Engineer: This site on Csm2, a CRISPR system Cms protein from Thermoflavifilum, mixes exposed hydrophobic side chains with arginines and glutamates on a mostly helical surface. How does an antibody Fv cover the greasy parts while giving the charges partners or water?

Target sequence: MTHSSQNASNQQLRPIPLDLLNRNFNADDIDIFKSWGSNLARSNVKMTQLRKFFSELKRIEADFERLNNRIIFLDPQLAYAAARADKNEAKNKLKELHKALSPLIRSIHEDKNKYKRFVRIFEAIIAYHKAEGGES

Starting Fv: VH: EVQLVESGGGLVQPGGSLRLSCAASGFTESYSITHWVRQAPGKGLEWVARIREDAGITRYADSVKGRFTISADTSKNTAYLQMNSLRAEDTAVYYCAKLFFSPETPLTIVWGQGTLVTVSS VL: DIQMTQSPSSLSASVGDRVTITCRASQDDGGSPFAFVAWYQQKPGKAPKLLIYWNTHLESGVPSRFSGSGSGTDFTLTISSLQPEDFATYYCQQFGGNPWTFGQGTKVEIK

Predicted complex (target, then binder):
């Protein structure tokens, strides 16, 4: 059960566990979020791209009963964000992020607690993106 | 290409029942939301109900709650609208619409051609 | 519920005209990075045909003379050069909240 926080920022990113929607985060999960955030920053994914997606997450959270039907749209929104990135490096990394998050998004359905956990996962990733010096 | 075909419309007396079907072909996505939308003669579009087929999660317009039931059989790629206690004001063309996505096709909305329901004595 | 109000309810135009149709939402629900607004064309006896989704995205196979614009509560469908096949009724829709809601429609007739 070896944990390595060093060199985890290379191209071989670990999947984001689906069961995170049903359990508390452990130290290994935090390392996964850190690796994703660092990799996004080094791949020139802009904070503005991530912040727009995060703003939608928070809007749904704030009015969950009216807006929970939007959760299904988060998946194509992220795919479109990837398609619109100007640089190939950022585009490829956003596609990887979409691939990693899509199963989680699809499993939330309309469960408020799973949705809140998803928001915290993404929040952790963008916090580490900012900590690595990701540009806006 | 995804195509939707509604069926089951017809003439029915007030208080009667009908079941509408929305059969999908060309559909490869195992996860979708199916909506029913109706249009009374000479009127605009009115949302009726929807189902998230992956989890069976349903919602209904207030005008049909307790009378209409939406369901889906994913093995047949078919959604249903069971309409009970029909009233004259339920007379409309009923359309199904399906929202789906995949990694290759981010967002697609497809409509059926509609089926006419006439509630008349 | 979010109400969608279209104007005008009808208009007459000639082939080649620029046509604009507006749609006003009862509240700003304009989800970043997309507004959850769609536009449909409907011909008599036919199902609605999706033209524009997410406010500005042209559906595959739809002619480029159609465009969507706007933000906040005010949205516009534009037909830059009206063609004979464009005489139809047009609807706006919000699909971002429960339930879906539609504008009351705009009939575009030949002059």
């Amino acid at each position: 059960m070896t944990h390595s926080s060093q060199n985890a920022s290379n191209q071989q990113l670990r999947p984001i566990p689906l069961d995170l929607l049903n359990r508390n985060f452990n130290a290994d999960d935090i390392d996964i979020f850190k690796s994703w955030g660092s990799n996004l920053a080094r791949s020139n994914v802009k904070m503005t791209q991530l912040r727009k997606f995060f703003s939608e997450l928070k809007r749904i959270e704030a009015d969950f009963e009216r807006l929970n039907n939007r959760i299904i749209f988060l998946d194509p929104q992220l795919a479109y964000a990837a398609a619109r990135a100007d640089k190939n490096e950022a585009k490829n990394k956003l596609k990887e992020l979409h691939k990693a998050l899509s199963p989680l998004i699809r499993s939330i359905h309309e469960d408020k607690n799973k949705y809140k956990r998803f928001v915290r996962i993404f929040e952790a990733i963008i916090a580490y993106h900012k900590a690595e010096g990701g540009e806006s | 290409e995804v195509q939707l075909v509604e069926s089951g419309g017809g003439l029915v007396q007030p208080g009667g029942s009908l079941r509408l079907s929305c059969a999908a072909s060309g559909f490869t996505e195992s996860y979708s939301i199916t909506h029913w939308v109706r249009q009374a003669p000479g009127k605009g579009l009115e949302w009726v109900a929807r189902i998230r087929e992956d989890a069976g999660i349903t919602r209904y317009a207030d005008s049909v709650k307790g009378r209409f039931t939406i369901s889906a059989d994913t093995s047949k790629n078919t959604a249903y609208l069971q309409m009970n206690s029909l009233r004259a004001e339920d007379t409309a063309v009923y359309y199904c619409a399906k929202l789906f996505f995949s990694p290759e096709t981010p967002l697609t909305i497809v409509w059926g051609q509609g089926t006419l329901v006439t509630v008349s004595s | 519920d979010i109400q969608m109000t279209q104007s005008p309810s009808s208009l007459s135009a000639s082939v080649g005209d620029r046509v604009t149709i507006t749609c006003r939402a009862s509240q700003d629900d304009g989800g970043s990075p997309f507004a959850f607004v769609a536009w449909y064309q409907q011909k008599p006896g036919k199902a609605p045909k999706l033209l524009i989704y997410w406010n500005t995205h042209l559906e595959s196979g739809v002619p480029s003379r159609f465009s969507g614009s706007g933000s906040g509560t005010d949205f516009t469908l534009t037909i830059s050069s009206l063609q004979p096949e464009d005489f139809a009724t047009y609807y706006c829709q919000q699909f971002g909240g429960n339930p879906w809601t539609f504008g009351q429609g705009t009939k575009v007739e030949i002059k």

Analyst: Every structure and binding outcome here is a computer prediction, not a measurement. Numbering runs sequentially along each chain. At the start, heavy-chain Y31, I33 and F101 cover target I72, while heavy-chain L99 and L107 and light-chain F36 and F95 surround target F73. Salt bridges reach target R70, R106 and E110.

Engineer: With that as the baseline, what does light-chain F95P do?

Analyst: Predicted affinity decreases sharply. The phenylalanine in CDR-L3 rests against target F73, but the variant cannot be placed reliably, so its contacts are unknown. Proline restricts the backbone and removes an amide hydrogen, which may distort the loop.

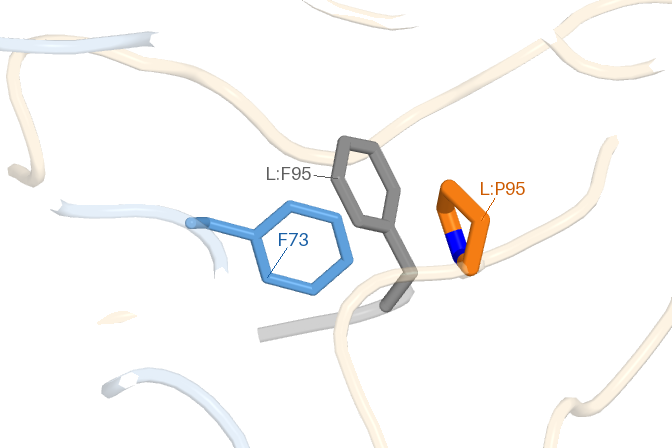
Light-chain F95P beside target F73, with the old side chain in gray, the new one in orange and the target in blue. Each close-up shows one of several predicted models, with close polar atoms joined by dashes; the text goes by what most predictions agree on, which may be fewer bonds.

Engineer: What about its neighbor, light-chain G96R?

Analyst: It ranks worse. The glycine backbone hydrogen-bonds to target R70, and this variant also lacks a trustworthy pose. A long, positive side chain beside a target arginine could plausibly cause crowding or repulsion.

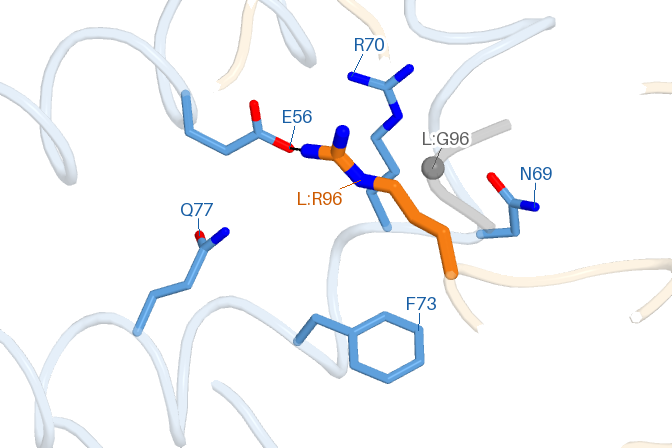
Light-chain G96R with target E56, N69, R70, F73 and Q77.

Engineer: And light-chain F34I, in CDR-L1?

Analyst: Predicted affinity decreases, so the starting design remains the baseline. The ring lies against target Q77 and Y80. A shorter, branched isoleucine may cover them less well, though the variant's placement is too uncertain to confirm that.

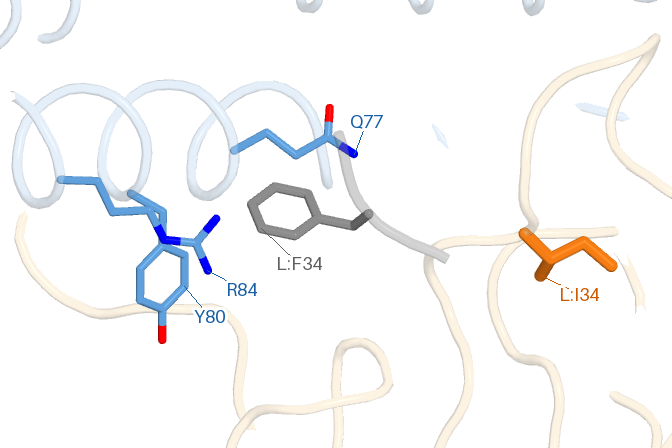
Light-chain F34I laid onto the earlier design's pose, with target Q77, Y80 and R84.

Engineer: How does heavy-chain R52Y fare?

Analyst: It ranks far better and becomes the baseline. In CDR-H2, arginine lies against target H109 and E110 and hydrogen-bonds to the H109 backbone. Tyrosine touches both residues too, but bonds to E110 instead. Heavy-chain I57 shifts from target E110 to H109, and light-chain N98 loses a bond to the target R66 backbone. A rigid, neutral ring may suit this target loop because heavy-chain R50 and R59 already supply positive charge.

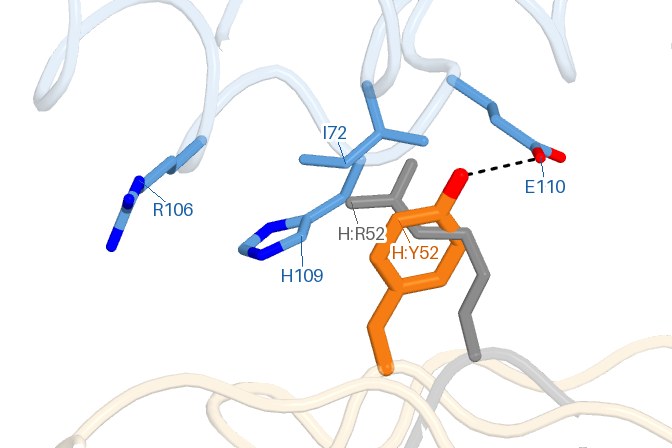
Heavy-chain R52Y with target I72, R106, H109 and E110.

Engineer: What happens with light-chain S32G?

Analyst: Predicted affinity is essentially unchanged, and the baseline stays. Serine in the current baseline hydrogen-bonds to target E56, whereas glycine has no lasting contact. A backbone bond appears between light-chain G97 and target N69, which may offset the loss.

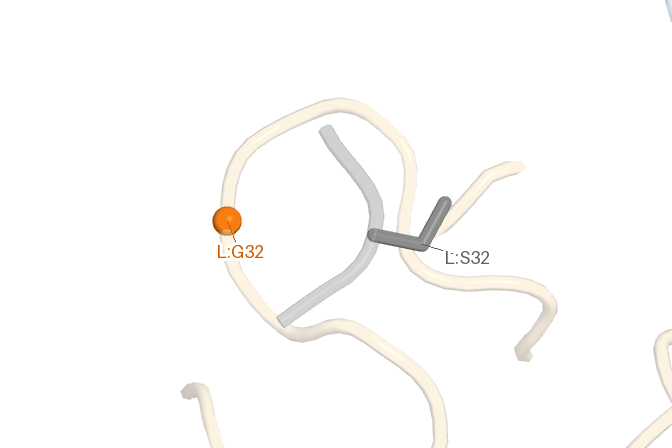
Light-chain S32G, with the old binder laid onto the new pose and no target residue near enough to draw.

Engineer: Suppose light-chain D29F and G96T come together?

Analyst: The pair ranks about level and is not kept. Position 29 trades its salt bridge with target R70 for a backbone hydrogen bond. At 96, threonine leans on R70, and the backbone bond moves from R70 to target N69. Light-chain H57 gains contact with target Y80, while light-chain F95 loses its bond to target N69 and light-chain N98 its bonds to target R66 and N68. Gains and losses may cancel, but neither replacement can be judged alone.

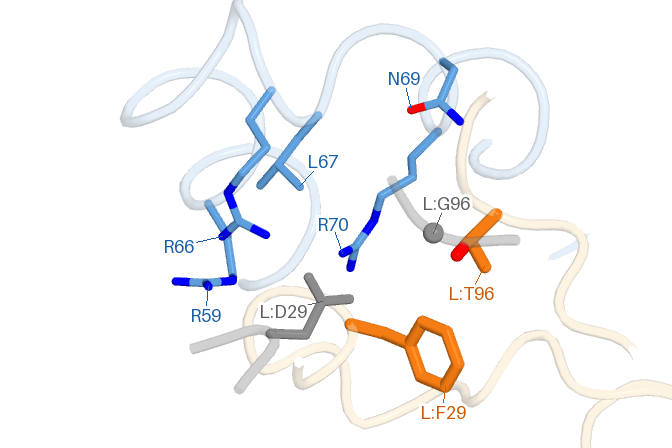
Light-chain D29F and G96T with target R59, R66, L67, N69 and R70.

Engineer: What does light-chain G30Q do?

Analyst: The ranking hardly moves, so glycine stays. Both residues bond to target R59 through the backbone, which probably makes the side chain unimportant here. Light-chain G97 gains a backbone bond to target N69 without evident benefit.

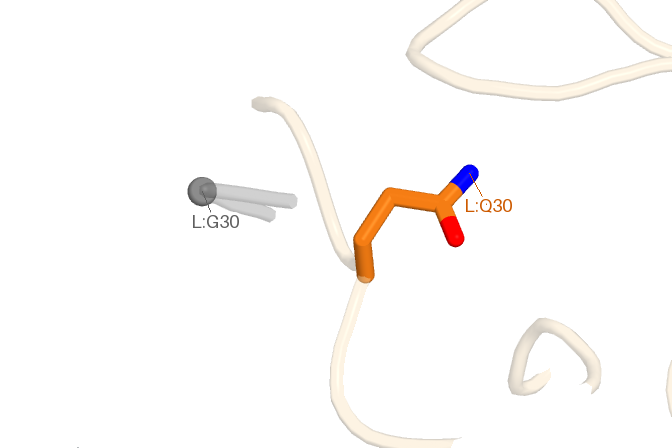
Light-chain G30Q, with the old binder laid onto the new pose and no target residue within drawing range.

Engineer: How about heavy-chain Y31L with heavy-chain Y52P?

Analyst: Together they decrease predicted affinity, and both are dropped. Leucine 31 keeps contact with target R106 but loses I72. Proline 52 still touches target E110 but gives up the hydrogen bond to it and the contact with H109. Heavy-chain I57 also leaves H109, heavy-chain R59 switches its salt bridge from target E110 to E65, and light-chain N98 regains its bond to the target R66 backbone. Thinner coverage of I72 and H109 is a likely cause, though the blame cannot be divided.

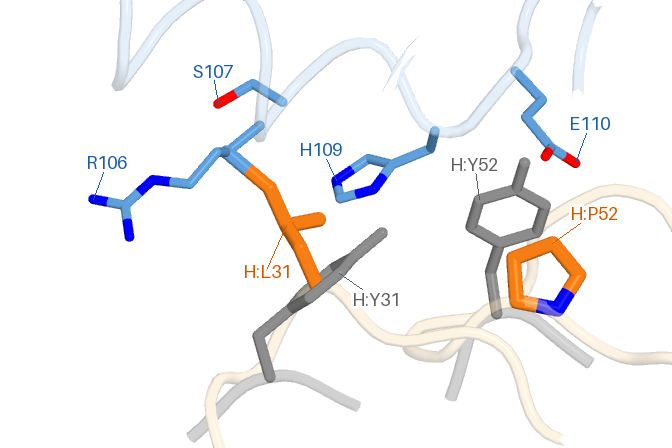
Heavy-chain Y31L and Y52P, with the old binder laid onto the new pose, beside target R106, S107, H109 and E110.

Engineer: And heavy-chain A55P?

Analyst: This variant ranks worse. Proline touches target H109 as alanine does, but neighboring heavy-chain D54 loses both its hydrogen bond and its packing with that histidine. Proline may bend CDR-H2 enough to displace the aspartate.

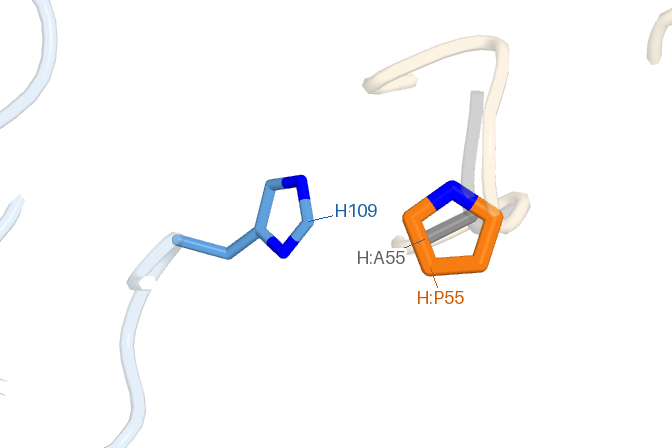
Heavy-chain A55P beside target H109.

Engineer: What comes of heavy-chain T105S plus light-chain W100Y?

Analyst: Predicted affinity increases, and both replacements enter the baseline. Neither threonine nor serine at heavy-chain 105 holds a contact with the target. In CDR-L3, tryptophan only grazes target N69, whereas tyrosine settles against it. Light-chain D29 also gains a backbone bond to target R70. The smaller ring may fit better, but serine could be influencing CDR-H3 indirectly, so the credit belongs to the pair.

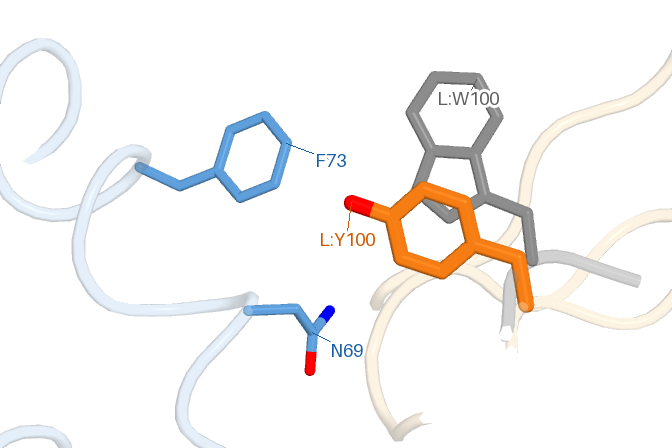
Light-chain W100Y with target N69 and F73.

Engineer: Where does heavy-chain L99P rank?

Analyst: About even with the baseline, which keeps leucine. Proline gives up leucine's contact with target F73, and heavy-chain F101 loses target I72. Meanwhile, heavy-chain Y31 gains packing and a hydrogen bond with target D75, perhaps compensating.

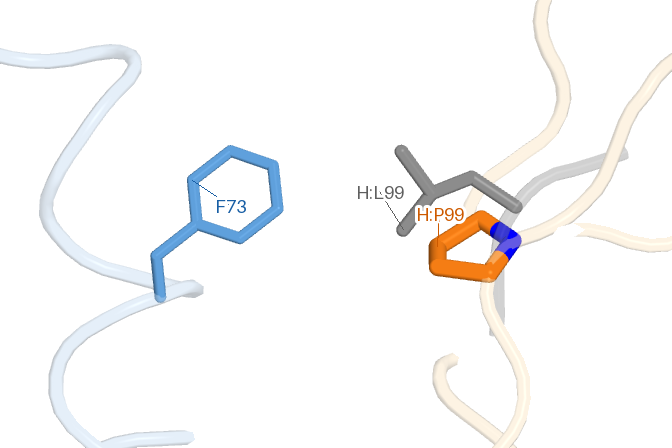
Heavy-chain L99P beside target F73.

Engineer: What about light-chain S32T?

Analyst: Predicted affinity holds steady, and serine stays. Threonine loses the bond to target E56, and light-chain G30 loses its bond to target R59, while light-chain F34 picks up target Y80. Taken with the glycine variant, this suggests that the E56 bond is dispensable.

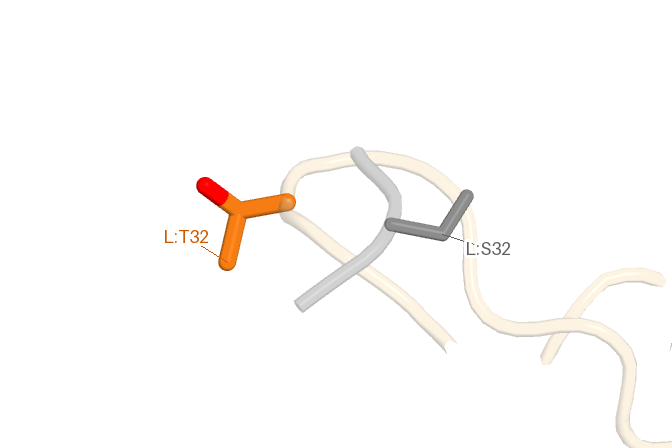
Light-chain S32T, with the old binder laid onto the new pose and no target residue close enough to show.

Engineer: How does light-chain F95V compare?

Analyst: It ranks much the same and is not carried forward. Valine preserves both the backbone bond to target N69 and the contact with target F73, which light-chain W54 now touches too. An aromatic ring thus seems unnecessary here. Proline's penalty more likely reflects backbone geometry, although that comparison uses a different baseline.

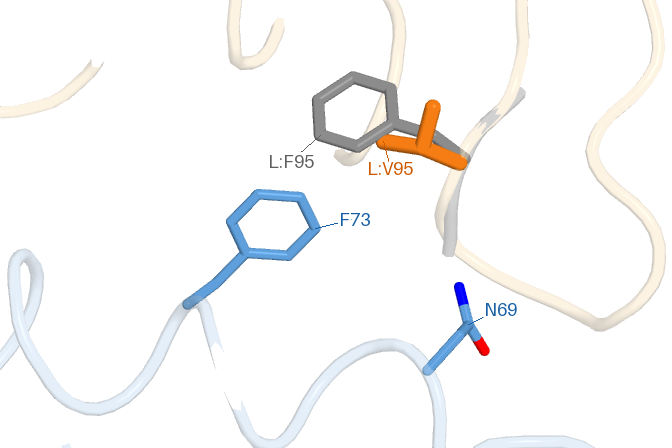
Light-chain F95V with target N69 and F73.

Engineer: And heavy-chain F101V, in CDR-H3?

Analyst: Predicted affinity increases, making this the baseline. Valine touches target I72, F73 and P76, just as phenylalanine does. Heavy-chain E29 gains a salt bridge with target R106 and heavy-chain P103 reaches target A79, while light-chain D29 loses its backbone bond to target R70. The compact side chain may let its neighbors approach while still covering the hydrophobic patch.

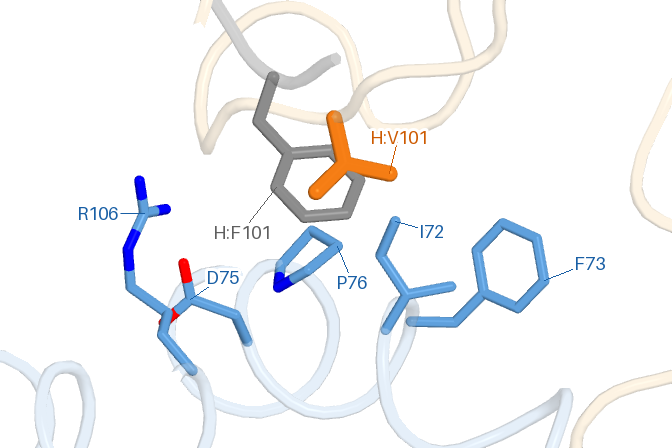
Heavy-chain F101V with target I72, F73, D75, P76 and R106.

Engineer: Which design ranks best overall?

Analyst: The one carrying heavy-chain R52Y, F101V and T105S with light-chain W100Y. It ranks far better than the start, and its interface is predicted with confidence.

Its sequence: VH: EVQLVESGGGLVQPGGSLRLSCAASGFTESYSITHWVRQAPGKGLEWVARIYEDAGITRYADSVKGRFTISADTSKNTAYLQMNSLRAEDTAVYYCAKLFVSPESPLTIVWGQGTLVTVSS VL: DIQMTQSPSSLSASVGDRVTITCRASQDDGGSPFAFVAWYQQKPGKAPKLLIYWNTHLESGVPSRFSGSGSGTDFTLTISSLQPEDFATYYCQQFGGNPYTFGQGTKVEIK

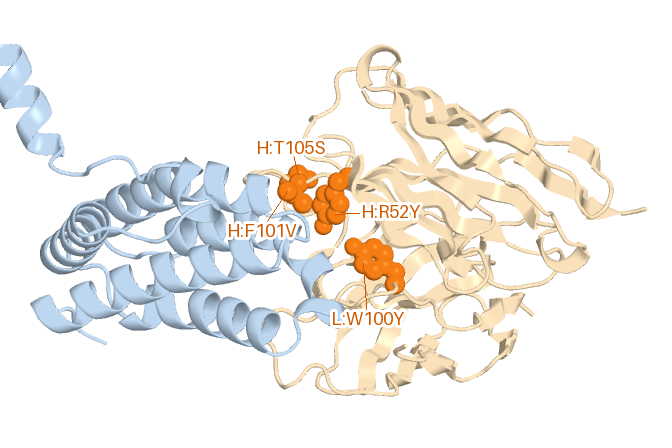
The whole final complex, with the target in pale blue, the binder in pale orange and the side chains that differ from the start as orange spheres.

Engineer: So what does this target want from a binder?

Analyst: The predictions favor a hydrophobic center over target I72, F73 and P76, built from heavy-chain Y31, I33, L99, V101, P106 and L107 and light-chain F36, W54 and F95. Bulk is not always useful there: valine outranks phenylalanine at heavy-chain 101 and matches it at light-chain 95.

Around that center, they favor tyrosine at heavy-chain 52 against target H109, supported by heavy-chain D54, A55 and I57. The tyrosine's bond to target E110 is absent from the final model, so its packing may matter more. Tyrosine at light-chain 100 against target N69 is favored alongside heavy-chain S105, and phenylalanine is preferred to isoleucine at light-chain 34.

At the rim, the best model pairs opposite charges: heavy-chain E29 with target R106, heavy-chain R50 and R59 with target E110, and light-chain D29 with target R70. Light-chain 30 and 32 tolerate the replacements tried.

The predictions disfavor arginine at light-chain 96, the combination of heavy-chain Y31L and Y52P, and proline at light-chain 95 or heavy-chain 55. Proline is tolerated at heavy-chain 99, so its cost appears to depend on the local backbone.